User: What is the target?

Model: It is a maltogenic amylase-like C-terminal domain-containing protein from a Porphyromonadaceae bacterium.

User: Where does the binder sit? Here are the starting sequences.

Target: MGEAAKTFAVLTYMLPGIPLIYSGQEVGLNRRLQFFEKDSINWTDNGGFTDLYTSLNALKKANKALLSQERDGKMTEIVNDNPVSVFSFKRVNEGNEIVCVFNLSKESVKVTFNDEVPGAGFTAFPNTGTATSVKEIELAPWEYRIFAKTS

Binder, a 94-residue miniprotein: QPFFERLQLALSAAAFDDDDEDDEEAIEEALEEAIKIVILRFESRGVSGVATVTIYDKNDNPEIFTVTVDLDTKTVTVVDEDGDTVTLEFVIDN

Structure prediction before any mutation:
């Protein structure tokens, strides 16, 4: 599995679910967009990331910010200066927080934030040390940073 | 009229391409992921808007999509370069 596949698996895990439901409205569909017409859009995620998902499941068990469905967990984008390639966001639920920064490109990038990221009281995932807050992060292709705070 | 903000997002389909998948399937997976990111960005801002989404194939050739998010109707409309259009309803599981 490539680094990019791992990065998108982690991203999908960290995002709230967004079911997309075909509404029956289309104009001039060709093969490119026809796949949206199915009753469900299935993404096959074959195993190969068992240790990764074990770590992510442990994180989700420990941090309420990753709970879904009608919980107080809120997702908020963190503003950055390279939003075309870098997706950065926070999820918050009852004092638990997750901060993520994803380089979704094949290029090394340097990204700058308006405020220091992740902020006070965070630890890095999967390493458990106290995270250092910075305004600028350099990310290798497909690299991501995940920070967690439980209060 | 709803407020429209323009955003840009670029993803590489190479992220979804392995030995068993063709280029079309990888592009479709990248596009679906891009649509979800666009929805979340407009939802986070609390405004409807339009995003230009560029999906690069494995040869770095771009495919460009216009993705319009309407937070009032909870719909996303995707238009490709040929003008083909699909509308999807979305629900966010927070």
């Amino acid at each position: 599995m490539g680094e990019a596949a791992k990065t998108f698996a982690v991203l999908t895990y960290m995002l709230p679910g967004i079911p997309l439901i075909y509404s029956g409205q289309e104009v001039g569909l060709n093969r490119r967009l026809q796949f949206f017409e199915k009753d469900s859009i299935n993404w096959t995620d074959n195993g190969g990331f068992t240790d990764l998902y074990t770590s992510l499941n442990a994180l989700k068990k420990a941090n309420k910010a990753l709970l879904s469905q009608e919980r107080d967990g809120k997702m908020t984008e963190i503003v950055n200066d390279n939003p075309v390639s870098v997706f950065s966001f926070k999820r918050v639920n009852e004092g638990n927080e997750i901060v993520c920064v994803f380089n979704l490109s094949k290029e090394s990038v340097k990204v700058t934030f308006n405020d220091e990221v992740p902020g006070a009281g965070f630890t890095a995932f999967p390493n458990t040390g106290t995270a250092t807050s910075v305004k600028e992060i350099e990310l290798a292709p497909w690299e991501y940073r995940i920070f967690a705070k439980t209060s | 009229q709803p407020f429209f903000e323009r955003l840009q997002l670029a993803l590489s389909a190479a992220a979804f391409d392995d030995d068993d998948e063709d280029d079309e399937e990888a592009i479709e997976e990248a596009l679906e992921e891009a649509i979800k990111i666009v929805i979340l960005r407009f939802e986070s801002r609390g405004v409807s808007g339009v995003a230009t989404v560029t999906i690069y194939d494995k040869n770095d050739n771009p495919e460009i999509f216009t993705v319009t998010v309407d937070l009032d109707t909870k719909t996303v409309t995707v238009v490709d370069e040929d003008g083909d259009t699909v509308t999807l309803e979305f629900v966010i599981d927070n």

Model: Its helix 1 lies across a largely nonpolar target surface that includes F8, I18, F36 and F87, while its strand 5 pairs with the target's backbone. Every structure and outcome here comes from prediction, with no binding measured. Each mutant is compared with the template, the best design so far.

User: Binder E24 forms a salt bridge with target R31, and L40, also in helix 1, rests against target L15, P16, I18 and M75. Does E24->K/L40->A bind less well than the template?

Model: Yes, far less well in the prediction, with no reliable placement. Lysine may repel target R31, and alanine probably leaves a hydrophobic hollow unfilled; either could be responsible.

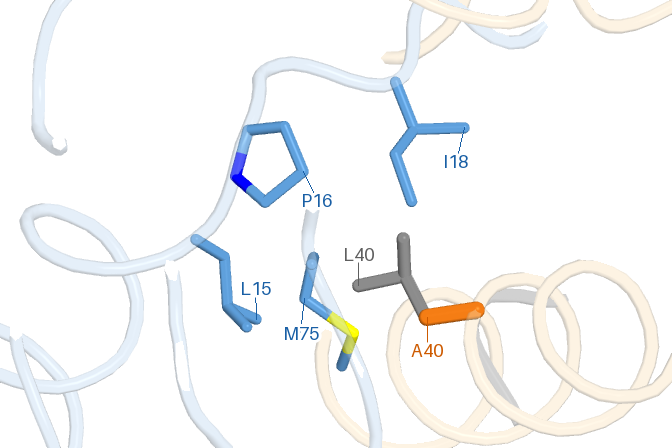
L40->A, overlaid on the template's pose near target L15, P16, I18 and M75, with the old side chain gray, the new orange and target residues blue. Here and below, any dashes link polar atoms that lie close in one sampled model; only those that persist from model to model count as bonds in the text.

User: Binder L9 in strand 1 grazes target P83 and V84, and loop residue D82 grazes target N30. D84 in strand 5 lies against target G28 and L29 and hydrogen-bonds to N30. Does L9->Y/D82->S/D84->H leave binding unchanged?

Model: No, predicted binding goes down. Y9 stays peripheral, while S82 and H84 make no lasting contact. Losing the hydrogen bonds to target N30 plausibly contributes, and binder A10 also loses its backbone bond to target V84.

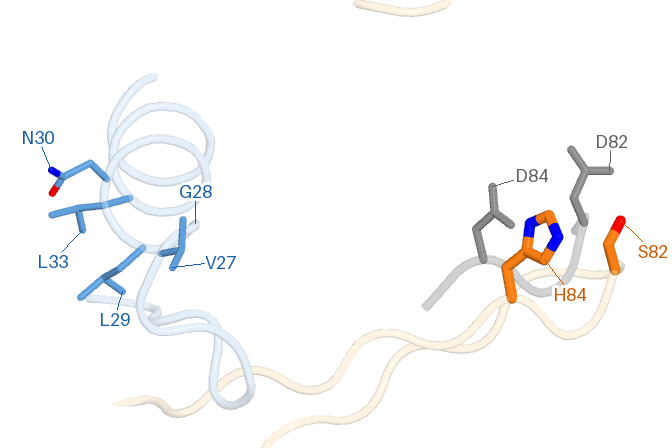
D84->H and D82->S beside target V27, G28, L29, N30 and L33.

User: Binder I37 in helix 1 touches target F87, D80 in strand 4 hydrogen-bonds to target N30, and loop residue D93 bonds backbone to backbone with target G17. How does I37->V/D80->E/D93->E compare in affinity?

Model: It is predicted to fall far short, without a dependable pose. The substitutions look conservative, but shortening a packed side chain or lengthening a hydrogen-bonding one may spoil a close fit.

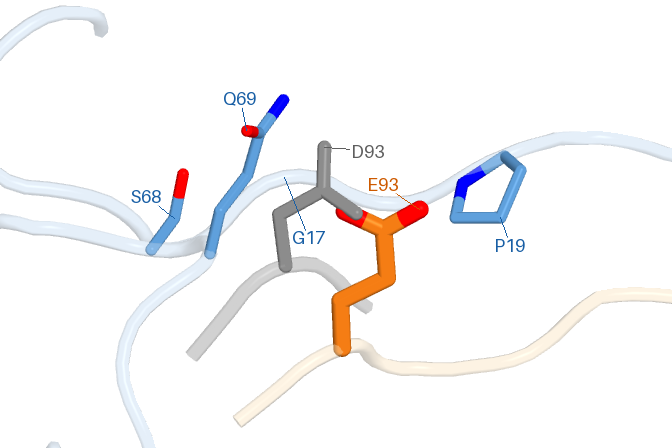
D93->E near target G17, P19, S68 and Q69.

User: Binder S44 in helix 1 hydrogen-bonds to the backbone of target E77, and D93 lies against target G17. Does S44->H/D93->N bind less well?

Model: Yes, the model expects much weaker binding and finds no convincing pose. Histidine may be too bulky for serine's close approach, though its effect cannot be separated from that of N93.

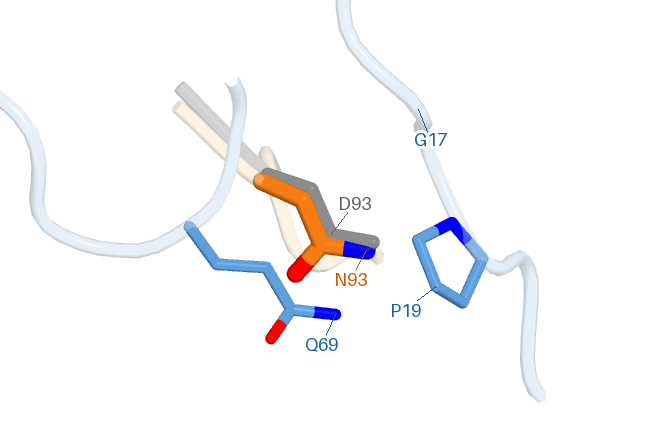
D93->N, overlaid on the template's pose near target G17, P19 and Q69.

User: Binder Q8 in strand 1 only brushes target P83 and V84. Does Q8->E leave binding unchanged?

Model: No, predicted binding goes up, and this mutant becomes the template. E8 brushes the same residues, while binder S12 and E24 stop packing against target W142 and R31, respectively. The contacts do not explain the gain.

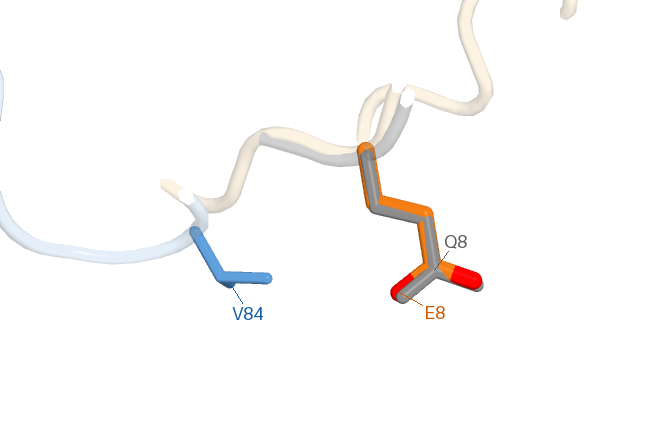
Q8->E beside target V84.

User: Binder R41 in helix 1 forms a salt bridge with target E77, lies against F87 and hydrogen-bonds to the backbone of P83 and V86. Binder D84 bonds to target N30, and E89 in strand 5 pairs with target I21. How does R41->L/D84->W/E89->V compare?

Model: Its predicted affinity is far below the template's, and its placement is uncertain. Leucine cannot supply arginine's charge or side-chain hydrogen bonds, and tryptophan is a poor stand-in for aspartate, so lost polar contacts are a likely cause.

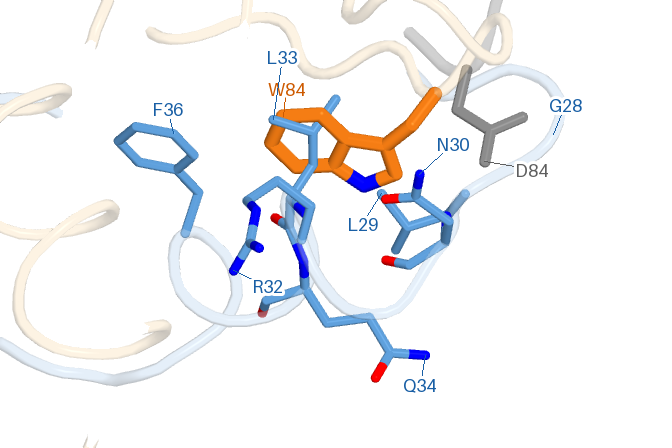
D84->W, overlaid on the template's pose near target G28, L29, N30, R32, L33 and F36.

User: Binder R41 bridges to target E77, T87 in strand 5 pairs with target S23 and Q25, and D93 with target G17. Does R41->E/T87->I/D93->E bind less well?

Model: Yes, much less well by prediction, with no trustworthy pose. E41 would put a negative charge beside target E77, a plausible penalty, although the other substitutions may contribute.

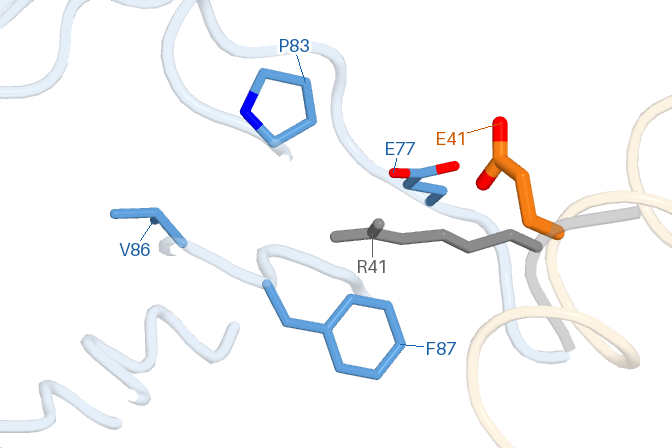
R41->E, overlaid on the template's pose near target E77, P83, V86 and F87.

User: Binder S44 touches target T76 and bonds to the backbone of E77, while T85 in strand 5 pairs with target V27. Does S44->M/T85->F leave binding unchanged?

Model: No, computed binding drops. M44 spreads over target M75, T76, E77 and F87 but loses the hydrogen bond. F85 keeps its pairing and adds packing on target Q25 and V27. Binder A10, I35 and K36 lose contacts, so the extra bulk may disturb the fit elsewhere.

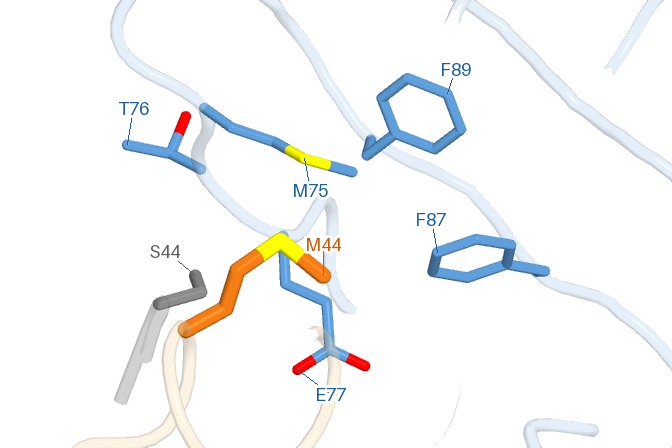
S44->M among target M75, T76, E77, F87 and F89.

User: In binder helix 1, E32 skims target L20 and I41, K36 lies against target I18 and L20, and R41 bridges to target E77. How does E32->V/K36->R/R41->M compare?

Model: It falls far short in the prediction, and the pose shifts. V32 meets target F36, R36 only skims target I18, and M41 contacts target F87 and L104 without arginine's polar bonds. Nonpolar packing apparently fails to make up for those losses.

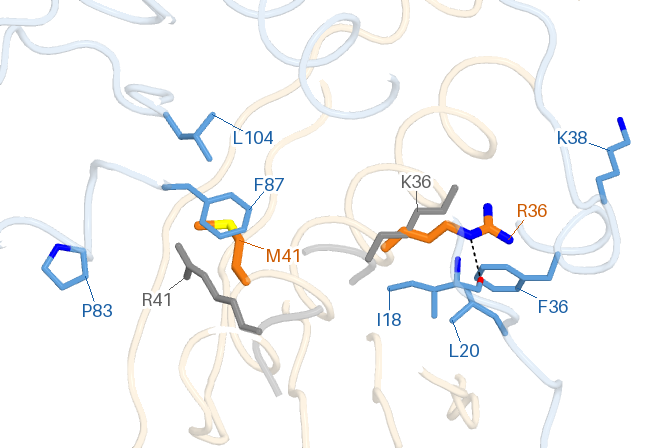
R41->M and K36->R with target I18, L20, F36, P83, F87 and L104.

User: Binder loop residue P2 has no stable contact, E33 in helix 1 touches target W43, and V91 in strand 5 pairs with target P19. Does P2->A/E33->F/V91->T bind less well?

Model: No, it is predicted to bind better, and all three substitutions enter the template. F33 nestles against target F8, L11 and W43, while A2 stays free and T91 keeps the pairing. An aromatic ring probably suits that nonpolar patch better than a carboxylate, though F33 is not tested alone.

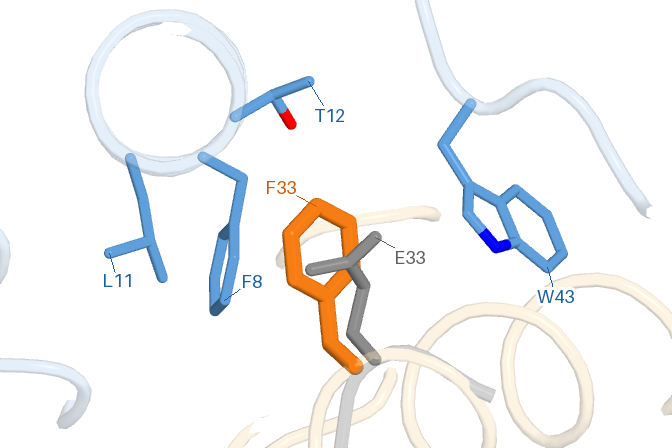
E33->F beside target F8, L11, T12 and W43.

User: Binder E32 lightly touches target L20 and I41. Does E32->Q leave binding unchanged?

Model: Yes, essentially unchanged in the model, so the template stays. Q32 settles against target F35 and I41, suggesting that the charge here is dispensable.

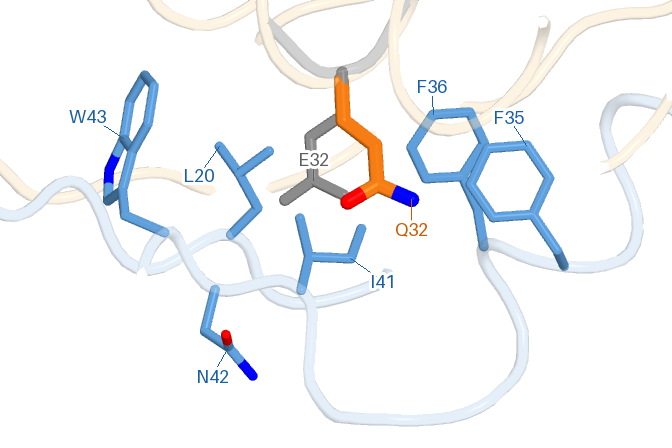
E32->Q near target L20, F35, F36, I41 and W43.

User: Binder loop residue E21 makes no regular contact, and F65 in strand 3 grazes target R32 and L33. Binder D93 lies against target G17 and P19, with backbone bonds to G17 and S68. How does E21->L/F65->Y/D93->F compare?

Model: It is predicted to outperform the template and replaces it. Y65 packs against target R32 and hydrogen-bonds to it, presumably through its new hydroxyl. F93 keeps the contacts with target G17 and P19 but loses S68, and L21 remains free. Binder E24 also gains a salt bridge with target R31. Better engagement of these arginines may explain the improvement.

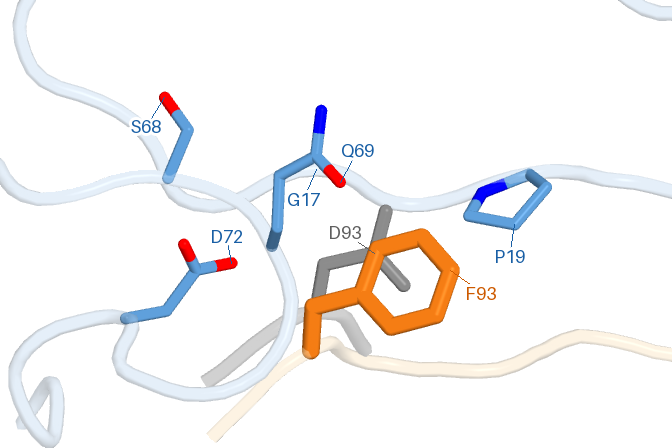
D93->F near target G17, P19, S68, Q69 and D72.

User: In this template, binder E32 skims target L20, F35, F36, S40, I41 and W43. Does E32->Q bind less well here?

Model: No, about as well by prediction, and it is not adopted. Q32 leans on target F35 and F36, while binder E24 loses its bridge to target R31. Again, either side chain seems acceptable.

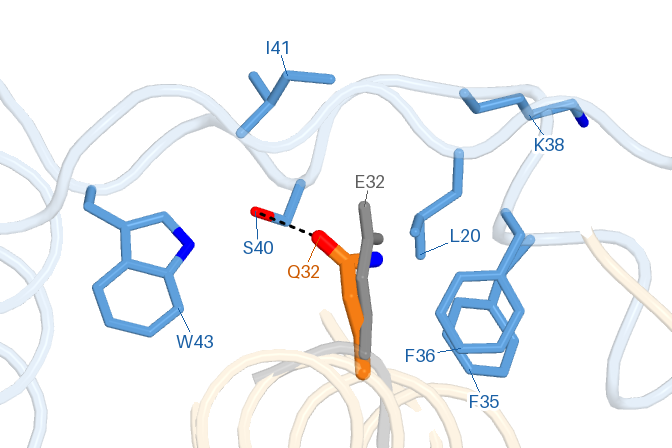
E32->Q near target L20, F35, F36, S40, I41 and W43.

User: Binder E24 forms salt bridges with target R31 and R32. In strand 5, T85 pairs with target V27, and F90 grazes target I18, P19 and L20. Does E24->Y/T85->H/F90->T leave binding unchanged?

Model: Yes, predicted binding is about the same, and the template stays. However, the binder adopts a different pose, in which none of the new residues holds a contact. The tie therefore says little about their fit in the original arrangement.

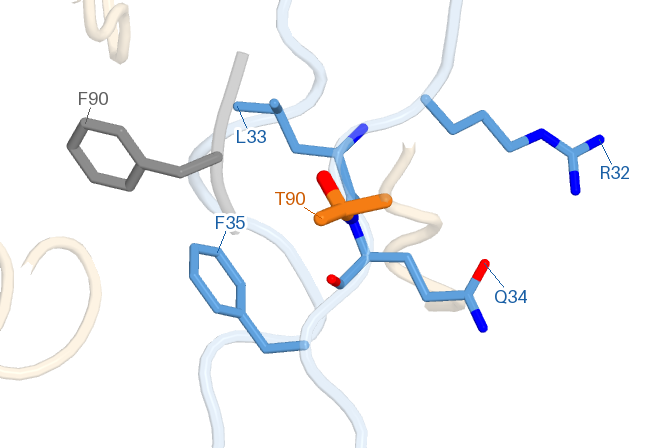
F90->T, with the old binder overlaid on the new pose, near target R32, L33, Q34 and F35.

User: Binder L40 sits among target L15, P16, I18, M75 and F87, R41 bridges to target E77, and E89 pairs with target I21. How does L40->Q/R41->N/E89->I compare?

Model: Its expected affinity is far lower, and no credible pose emerges. Glutamine would bring a polar group into a hydrophobic hollow, and asparagine is short and uncharged, so both likely hurt.

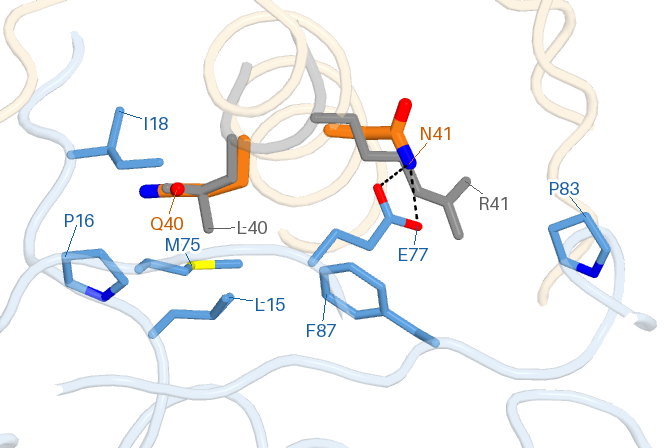
L40->Q and R41->N with target L15, P16, I18, M75, E77, P83 and F87.

User: Binder E29 in helix 1 touches target W43, and F90 grazes target I18, P19 and L20. Does E29->I/F90->Y bind less well?

Model: No, it binds better in the prediction, and both substitutions are kept. I29 contacts target I41 as well as W43, and binder E25 now reaches I41 too. Y90 stays peripheral. Added hydrophobic packing is the likelier reason, though neither substitution is isolated.

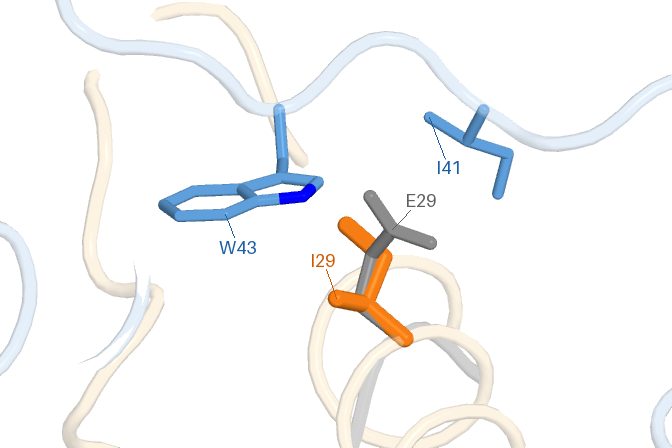
E29->I beside target I41 and W43.

User: Which design is best overall?

Model: That last mutant, which carries P2->A/Q8->E/E21->L/E29->I/E33->F/F65->Y/F90->Y/V91->T/D93->F. It is predicted to bind far better than the starting design, with a confidently modelled interface.

Its sequence is: QAFFERLELALSAAAFDDDDLDDEEAIEIALEFAIKIVILRFESRGVSGVATVTIYDKNDNPEIYTVTVDLDTKTVTVVDEDGDTVTLEYTIFN

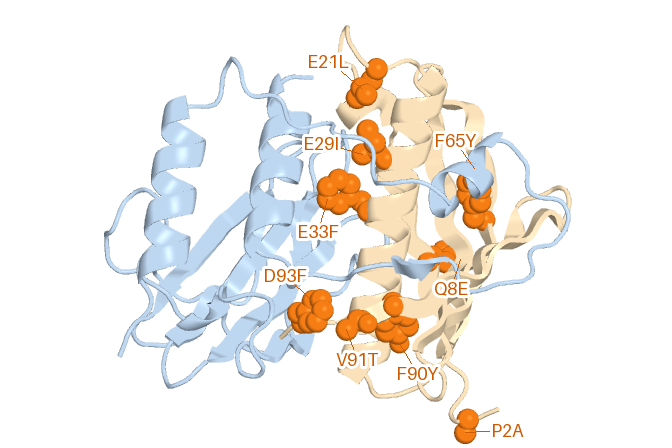
The final complex, with the target pale blue, the binder pale orange and side chains that differ from the start as orange spheres.

User: What does this target want from a binder?

Model: The predictions favor a helix with nonpolar side chains in the right places: leucine at binder position 40 for the hollow around target I18 and M75, an aromatic at 33 for target F8, L11 and W43, and isoleucine at 29 for target I41 and W43. Position 32 accepts glutamate or glutamine.

They also favor keeping the polar anchors: binder R41 and a small S44 at target E77, aspartates at 80 and 84 for target N30, and acidic residues such as E24 near target R31 and R32. Tyrosine at 65 appears compatible, though its bond to R32 does not stand out in the final model. Binder positions 85, 87, 89, 91 and 93 pair with the target through their backbone, with room for some side-chain variation.

Avoid shrinking binder L40 or making it polar, replacing R41, or enlarging S44 or D84. Every mutant that does so has weaker predicted binding, although each carries other substitutions, so the individual causes remain inferences.